Interviewer: What is the target?

Designer: A helix-turn-helix transcriptional regulator from Lactobacillaceae, possibly just one domain of it. The site is a charge-rich stretch of helices and loops.

Interviewer: The target sequence is: MGISEKIKQCRKQKNLTQKDLADELHLSRKTISGWENGRGYPDIKSITQLSDIFGISVDDLLRDDNLLEHYADQDKRSLLANKIAQLHII

The starting antibody Fv, numbered sequentially along each chain, is: VH: EVKLVESGGGLVQPGGSLKLSCAASGITLSDYAMSWVRQTPEKRLEWVAYINRRGTVTYYPDTVKGRFTISRDNAKNSLYLQMSSLRSEDTAMYYCAREDVSDKDDNALDVWGAGTTVTVSS VL: DIQMTQSPSSLSASLGGKVTITCKASQDLDKELAWYQHKPGKGPRLLIQYGSKLAPDIPSRFTGSGSGRDYSFSISNLEPEDIAIYYCLQLERPYTFGGGTQLEIK

Predicted complex (target, then binder):
């Protein structure tokens, strides 16, 4: 299960809206919607916060995802680049 | 019928304190994020506080940060604004307003009270 | 902070006419913009949300449009009850309002 589906599933299990999650992370609702629809990836700070909010380990959150390669190949030039970012495990 | 009623306004000296209340009826306030917005004597609207529906996250503009505290009591269906270190520029009509937090892109401050007046004057 | 420049500050128009009010943002809003009507003794009334979506129970003679930084709001077939102050609101934090437009009917 990829990170986009994990975020969505865990958020719904906690009975949180995207706005609720965005408020807890100090992000926009559109950022959360983007993660859930594959248009961006959480940064490392956000992964830690998601782990705490959802009550699951970082390992369980990242399992079966290419997110680690994304962090290794990080590019932060524009907001548009976030929705084409790809994670690839080395 | 959905209704928000503000109270607790009045005349206060600079440096003083005031606590505003907003009582909701016809809705379950815990389903909504809430804000306080003020209208100055110059007829400008200024957002001054936000609280999420669970009360775990608050936001303030720099103009009031450290002086105003928004809080909610969902069991009493009520919202509060504690104001301290009041200044003459805080003189305004204060409104409470609710925000729909659904996953739609069309969120807005959709229901407002009629306001309560705060006057800060020496 | 996002600055909202609302124009004009005041308007006078005839019954049955049409008026247009604009708001320009200092940065792109992605349609996170609403329009409000405010009358003395009452709270603001939501008219338009998400740049162009008519709020519930609002007559279709109120319209909104725009994208990016540039947004417009129009009232057609003006009625006496339209005398009010109108505001735009951008919904990024911190929330900021336009300076307002006083509408008179003559």
């Amino acid at each position: 299960m990829g990170i986009s589906e994990k975020i969505k599933q865990c958020r719904k299990q906690k009975n949180l809206t995207q706005k609720d999650l965005a408020d807890e992370l100090h992000l926009s609702r559109k950022t959360i919607s983007g993660w859930e629809n594959g248009r961006g990836y959480p940064d490392i700070k956000s992964i830690t916060q998601l782990s705490d909010i959802f009550g699951i380990s970082v390992d369980d959150l990242l399992r079966d995802d290419n997110l680690l390669e994304h962090y290794a190949d990080q590019d932060k030039r524009s907001l548009l680049a976030n929705k084409i970012a790809q994670l690839h495990i080395i | 019928e959905v209704k928000l009623v503000e109270s607790g306004g009045g005349l206060v000296q600079p440096g003083g304190s005031l606590k505003l209340s907003c009582a909701a009826s016809g809705i379950t306030l815990s389903d909504y994020a809430m804000s306080w917005v003020r209208q100055t004597p110059e007829k400008r609207l200024e957002w001054v506080a936000y609280i999420n529906r669970r009360g775990t996250v608050t936001y303030y503009p720099d103009t009031v940060k450290g002086r105003f505290t928004i809080s909610r009591d969902n069991a009493k269906n009520s919202l509060y604004l504690q104001m301290s270190s009041l200044r003459s520029e805080d003189t305004a009509m204060y409104y409470c307003a609710r925000e729909d937090v659904s996953d739609k892109d069309d969120n807005a401050l959709d229901v407002w009270g009629a306001g309560t007046t705060v006057t800060v004057s020496s | 902070d996002i600055q909202m420049t609302q124009s004009p500050s005041s308007l006078s128009a005839s019954l049955g006419g049409k008026v247009t009010i604009t708001c320009k943002a200092s940065q792109d809003l992605d349609k996170e913009l609403a329009w409000y009507q405010h009358k003395p003794g009452k709270g603001p009334r939501l008219l338009i949300q998400y740049g162009s979506k008519l709020a519930p129970d609002i007559p279709s003679r109120f319209t909104g449009s725009g994208s990016g930084r540039d947004y417009s709001f129009s009232i057609s077939n003006l009625e006496p009850e339209d005398i009010a102050i109108y505001y735009c609101l951008q919904l990024e934090r911190p929330y900021t309002f336009g300076g307002g437009t006083q509408l008179e009917i003559k």

How do they meet?

Designer: VH CDR-H2 sits against target D20, D23 and E24. Acidic residues in CDR-H3 pair with target R11, K19 and R29, and those in CDR-L1 with target K30. All structures and binding changes here are computed predictions, not measurements. Each variant is compared with its parent, the best design so far.

Interviewer: Suppose someone swaps in VH D103P and VL Y50H. Is that an upgrade for binding?

Designer: No, a predicted downgrade. In CDR-H3, VH D103 forms a salt bridge with target R11 and hydrogen-bonds to the Q18 backbone; proline can do neither. VL Y50, in CDR-L2, only grazes target K30. The variant has no reliable pose, so its contacts are unknown.

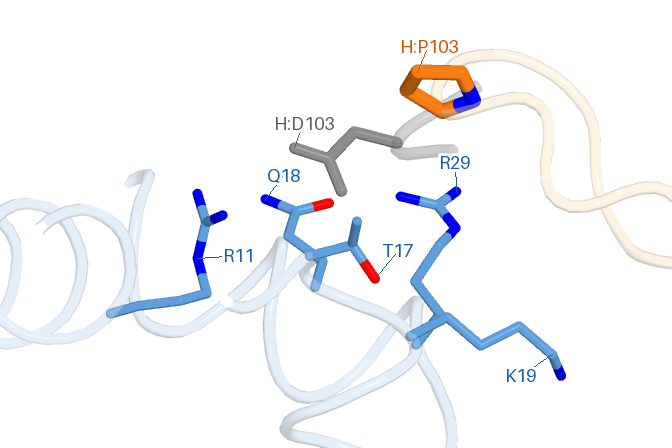
VH D103P near target R11 and Q18, with the old side chain gray, the new one orange and target residues blue. Only one of the repeated predictions is pictured each time, with dashes for its possible hydrogen bonds; a bond that most other predictions lack is treated as absent in the text.

Interviewer: Tell me what VH R54F with VL E92L does to affinity.

Designer: It raises predicted affinity, and this becomes the parent. In CDR-H2, VH R54 rests against target L16, while phenylalanine covers both L16 and D20, plausibly a better fit beside leucine. VL position 92, in CDR-L3, makes no lasting contact either way. Neither mutation can take sole credit.

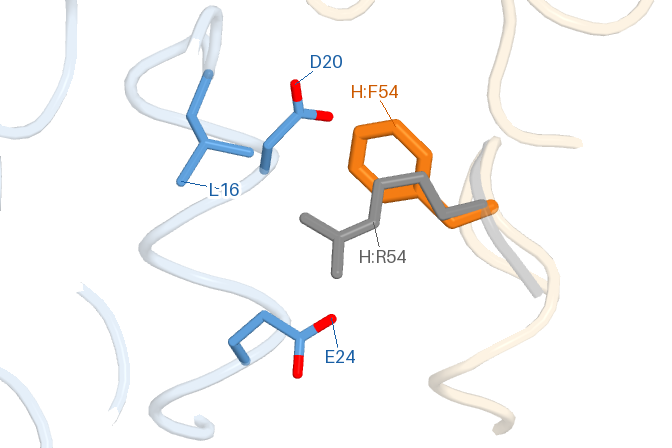
VH R54F beside target L16, D20 and E24.

Interviewer: What would you expect from VH F54R with VL R93M?

Designer: Expect much weaker binding. Restoring arginine gives up the packing on target D20. In CDR-L3, VL R93 has a salt bridge to target D23, though it lies near the like-charged K19; methionine here finds no stable contact. Both losses may matter.

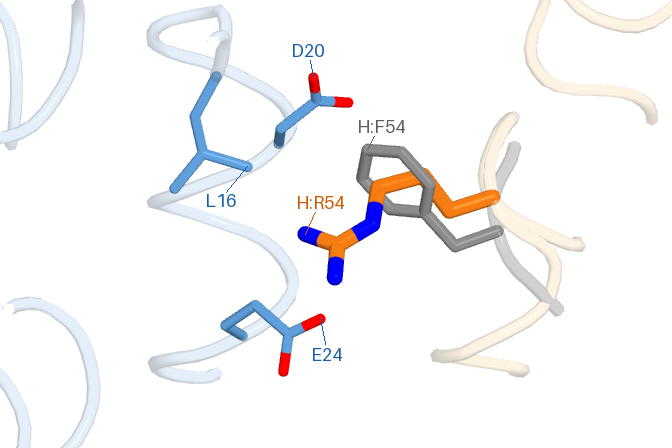
VH F54R beside target L16, D20 and E24.

Interviewer: Are VH Y59F, D103Y and D105H expected to increase affinity?

Designer: No, a large decrease is expected, with no dependable pose. VH Y59, in CDR-H2, hydrogen-bonds to target H26 and the D23 backbone, and phenylalanine lacks its hydroxyl. The other mutations remove the acids that pair with target R11 and R29.

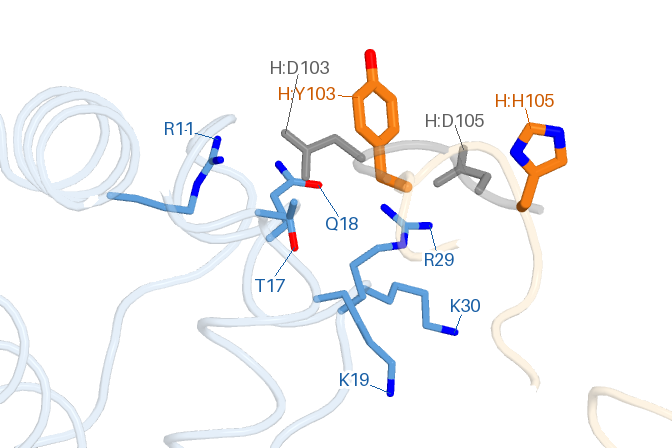
VH D103Y and D105H near target R11, Q18 and R29.

Interviewer: Are VH D103H and K104Y likely to make the binder stickier?

Designer: No, it is predicted to be far less sticky. VH Y104 keeps the backbone bond to target R29 and adds packing on Q18, but VH H103 trades its R11 salt bridge for a backbone bond to R29. Neighboring VH V101 loses target T17 and K19, and VH D105 its salt bridge, suggesting the loop's contacts depend on one another.

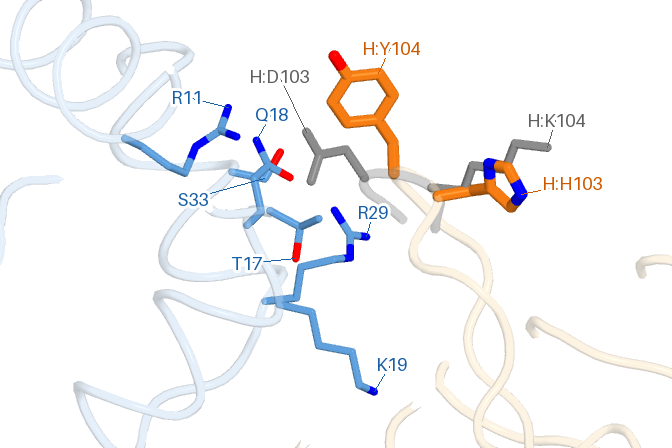
VH D103H and K104Y near target R11, Q18 and R29.

Interviewer: Would VH D103H with N107Q be an upgrade?

Designer: No, a large predicted downgrade, and the pose is uncertain. VH N107, in CDR-H3, only brushes target K19 and R29, so I suspect the larger cost is losing the negative charge facing target R11.

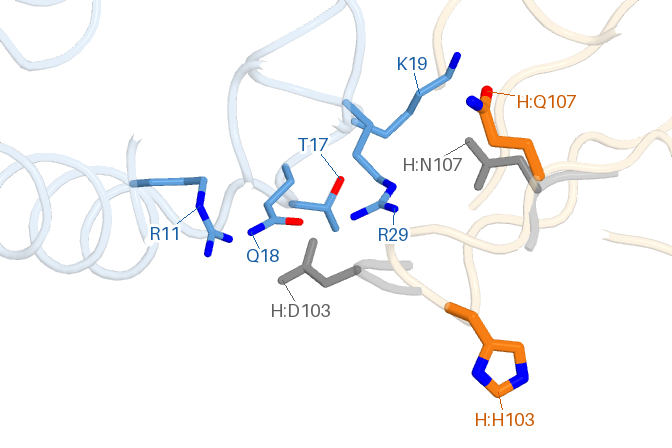
VH D103H and N107Q, laid onto the parent's pose, near target R11, K19 and R29.

Interviewer: What do VH N52S, VH D103K and VL R93I do to affinity?

Designer: They lower it sharply in the model, leaving no trustworthy pose. VH N52, in CDR-H2, packs against target D23, and VL R93 pairs with that same acid. Both are replaced, while lysine puts a positive charge where target R11 would probably repel it.

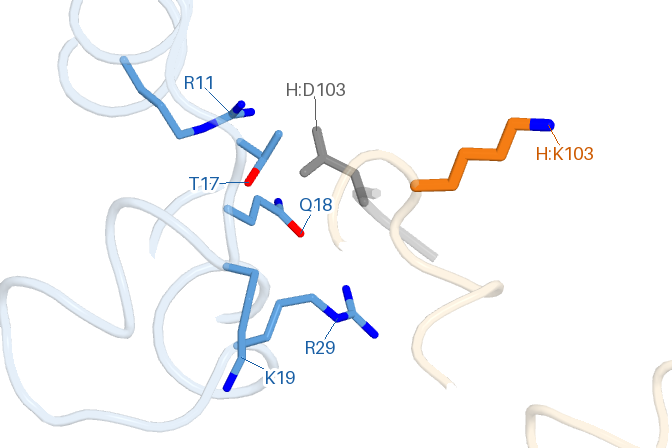
VH D103K near target R11, Q18 and K19.

Interviewer: What would you expect from VH F54Y with V57F?

Designer: Expect much weaker binding. In the parent's CDR-H2, VH F54 lies against target L16 and D20, and VH V57 against D23 and E24. Both side chains grow, but without a credible pose the contacts cannot explain the drop.

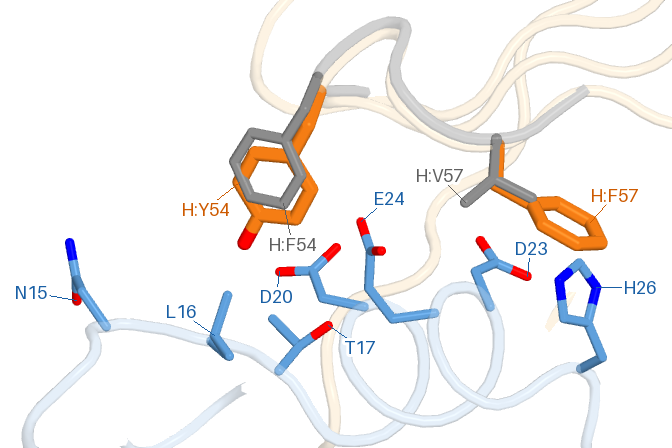
VH V57F and F54Y, laid onto the parent's pose, near target L16, D20, D23 and E24.

Interviewer: Are VL L29I, R93M and P94Y expected to increase affinity?

Designer: Yes, an increase is expected, and all three carry forward. VL M93 gives up arginine's salt bridge to target D23, escapes the like charge of K19, and settles against H26, L27 and S28. VL positions 29, in CDR-L1, and 94, in CDR-L3, have no consistent contact before or after. Methionine found no partner earlier, so its fit seems to depend on the accompanying residues.

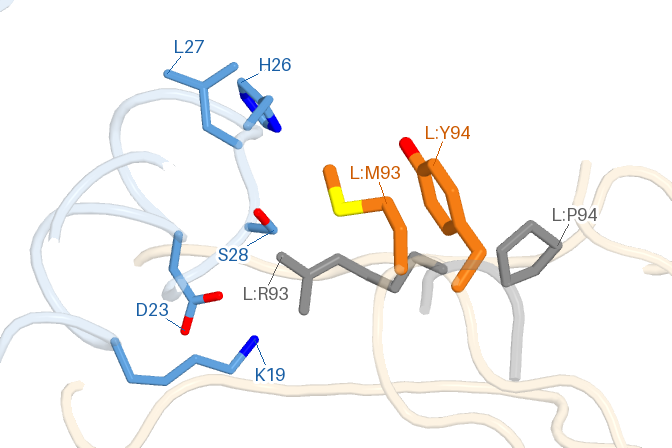
VL R93M and P94Y near target D23, H26, L27 and S28.

Interviewer: Are VH Y50G and VL Y50R likely to make it stickier?

Designer: No, likely less sticky, by prediction. VH Y50, in CDR-H2, packs against target K19 and D23 and hydrogen-bonds to D23; glycine loses all that. VL Y50 now hydrogen-bonds to target K30, whereas arginine sets like charges together. New CDR-H2 contacts with target D20 and D23 apparently do not compensate.

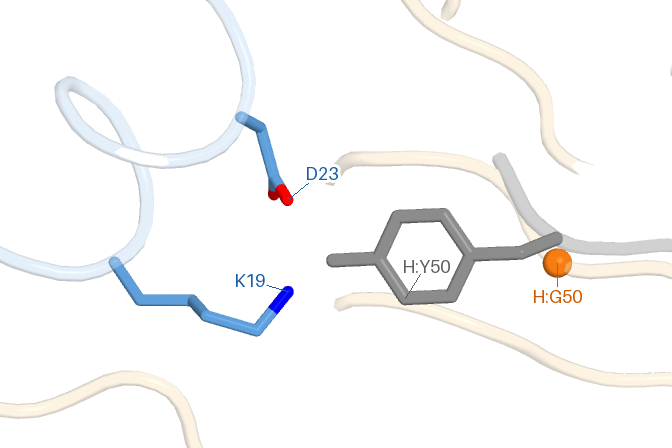
VH Y50G beside target K19 and D23.

Interviewer: Suppose someone swaps in VH N52R, R53Y and D103Y. An upgrade?

Designer: No, a steep predicted downgrade, without a reliable pose. VH N52 hardly meets the target in this parent, but VH R53 pairs with target D20 and hydrogen-bonds to the N15 backbone. Tyrosines at VH 53 and 103 each remove a salt-bridging charge, a plausible cause.

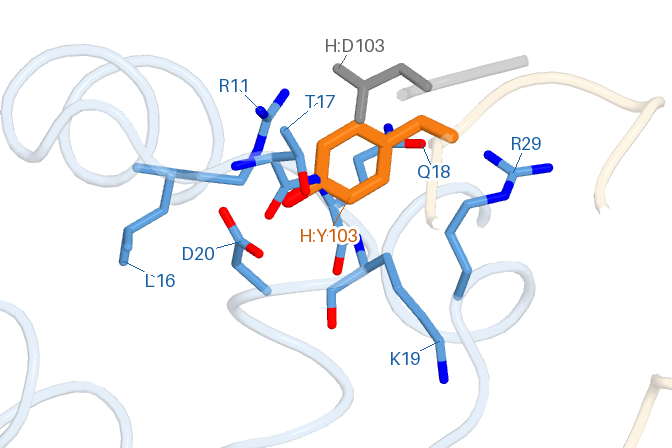
VH D103Y, laid onto the parent's pose, near target R11, T17 and Q18.

Interviewer: Tell me what VH V57Y with N107S does to affinity.

Designer: It raises computed affinity, giving a new parent. Valine packs against target D23 and E24; tyrosine keeps D23 and reaches H26 with a hydrogen bond. VH 107 has no persistent contact either way. The new bond may explain the gain, though the mutations come together.

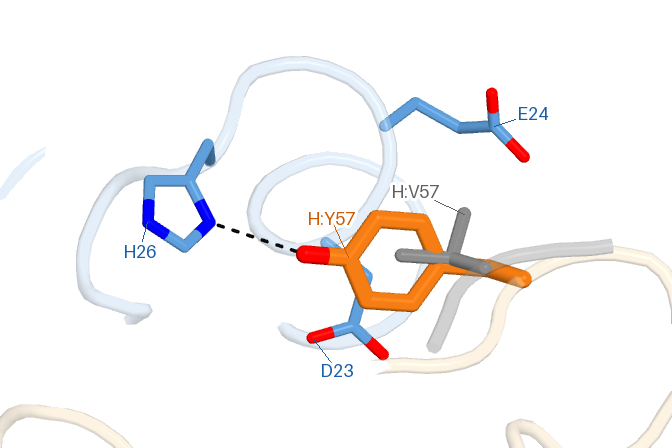
VH V57Y beside target D23, E24 and H26.

Interviewer: What would you expect from VH D103F with VL Y50F?

Designer: Expect weaker binding. VH F103 loses the hold on target R11, T17 and Q18. VL F50, lacking a hydroxyl, merely skims target K30 where tyrosine hydrogen-bonds. Nonpolar rings seem poor substitutes at these polar spots.

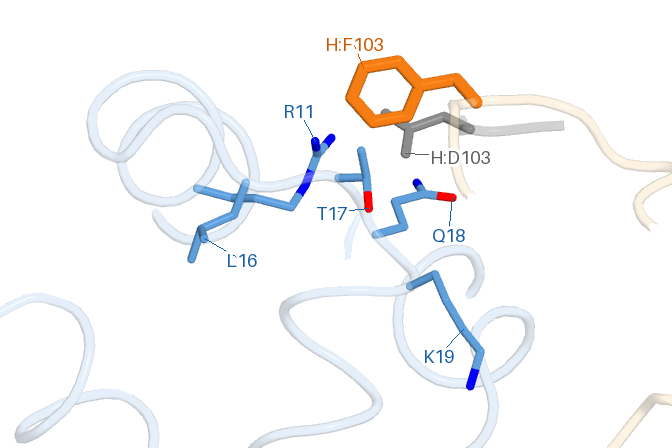
VH D103F near target R11, T17 and Q18.

Interviewer: Are VH Y50M and VL Y94F expected to increase affinity?

Designer: No, a large decrease is expected, and the pose is unresolved. In this parent, both tyrosines hydrogen-bond to target D23, and VL Y94 also leans on target H26. Neither replacement can donate that bond, which may leave the acid short of partners.

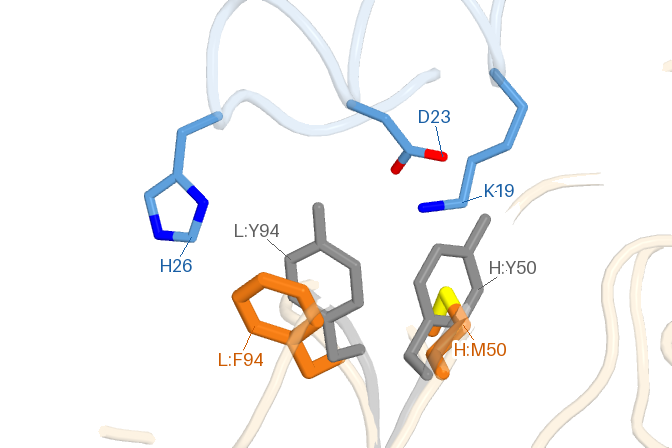
VL Y94F and VH Y50M, laid onto the parent's pose, near target K19, D23 and H26.

Interviewer: Are VH S102T and D103Y likely to make it stickier?

Designer: No, the prediction is less sticky. VH 102, in CDR-H3, only grazes the target as serine or threonine. VH Y103 just brushes target R29, abandoning R11, T17 and Q18, which is probably the main cost.

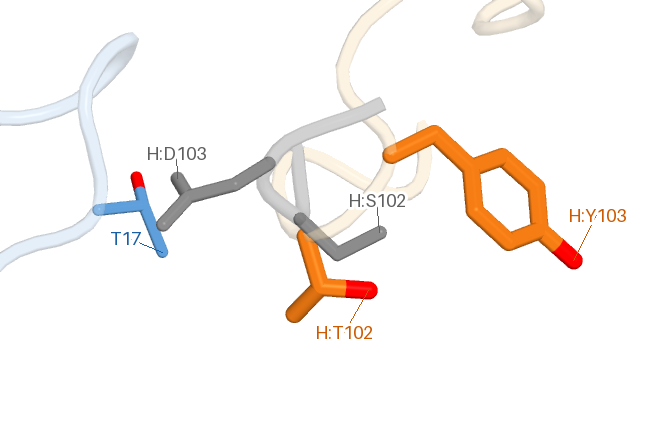
VH D103Y and S102T near target T17, with the parent laid onto the variant's pose.

Interviewer: Would VH D103E with VL Y94P be an upgrade?

Designer: No, a large predicted downgrade. Glutamate pairs with target R11 and K12, but loses T17 and Q18, perhaps because it is longer. Proline drops the contacts with target D23 and H26, and VH Y57 and Y59 lose contacts with H26 too. Keeping the charge does not rescue this pair.

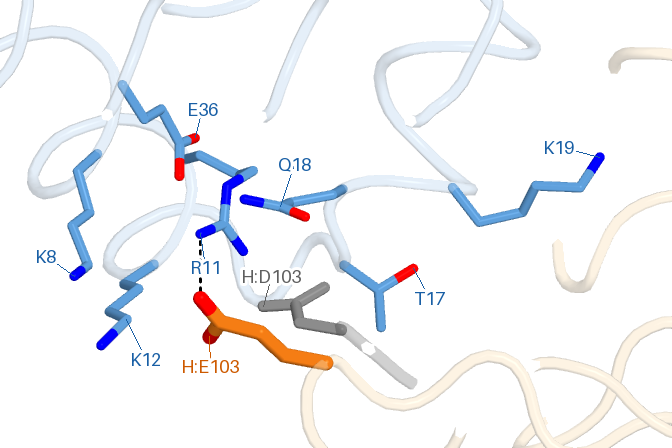
VH D103E near target R11, K12, T17 and Q18.

Interviewer: What do VH F54A, VH D105Q and VL L92S do to affinity?

Designer: They lower predicted affinity greatly. Alanine no longer reaches target L16 or D20, and neutral glutamine loses the salt bridge to target R29. VL L92 now packs against target S28 and K30, whereas serine only skims S28. VL E32 also loses its pairing with target K30.

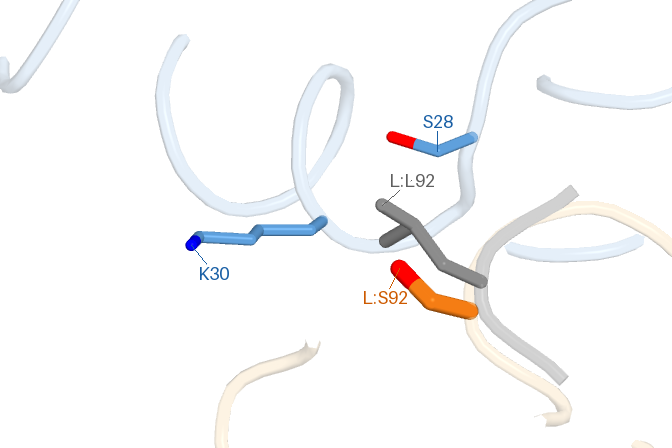
VL L92S beside target S28 and K30.

Interviewer: Which design is best overall?

Designer: The one carrying VH R54F, V57Y and N107S with VL L29I, E92L, R93M and P94Y. It is predicted to bind far better than the start, with a confidently modelled interface.

Its sequence is: VH: EVKLVESGGGLVQPGGSLKLSCAASGITLSDYAMSWVRQTPEKRLEWVAYINRFGTYTYYPDTVKGRFTISRDNAKNSLYLQMSSLRSEDTAMYYCAREDVSDKDDSALDVWGAGTTVTVSS VL: DIQMTQSPSSLSASLGGKVTITCKASQDIDKELAWYQHKPGKGPRLLIQYGSKLAPDIPSRFTGSGSGRDYSFSISNLEPEDIAIYYCLQLLMYYTFGGGTQLEIK

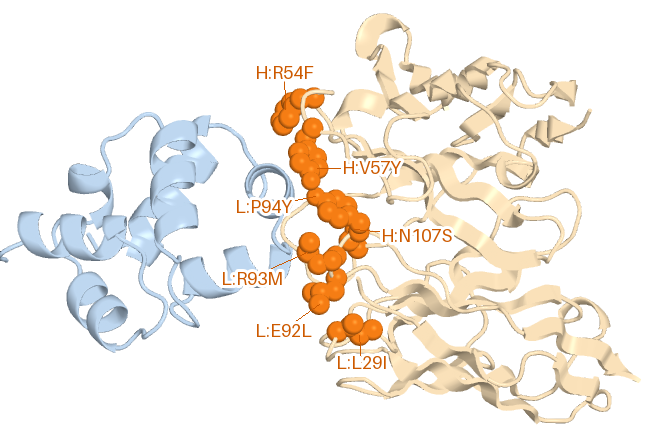
The final complex, with the target pale blue, the binder pale orange and side chains that differ from the start as orange spheres.

Interviewer: What does this target want from a binder?

Designer: The predictions favor matched charges: VH D103 for target R11, VH D105 for R29, VH R53 for D20, and VL D30 and E32 for K30. Every variant replacing VH D103 fares worse, even with glutamate, although that position never changes alone.

They also favor tyrosines around target D23 and H26, at VH 50, 57 and 59 and VL 94, plus VL Y50 for target K30. Hydrophobic packing comes from VH F54 against target L16 and D20, and VL L92 and M93 along the target's H26 to K30 stretch.

The predictions argue against stripping those tyrosine hydroxyls, shrinking the packing side chains, removing the CDR-H3 acids, or placing positive charges opposite target R11 and K30.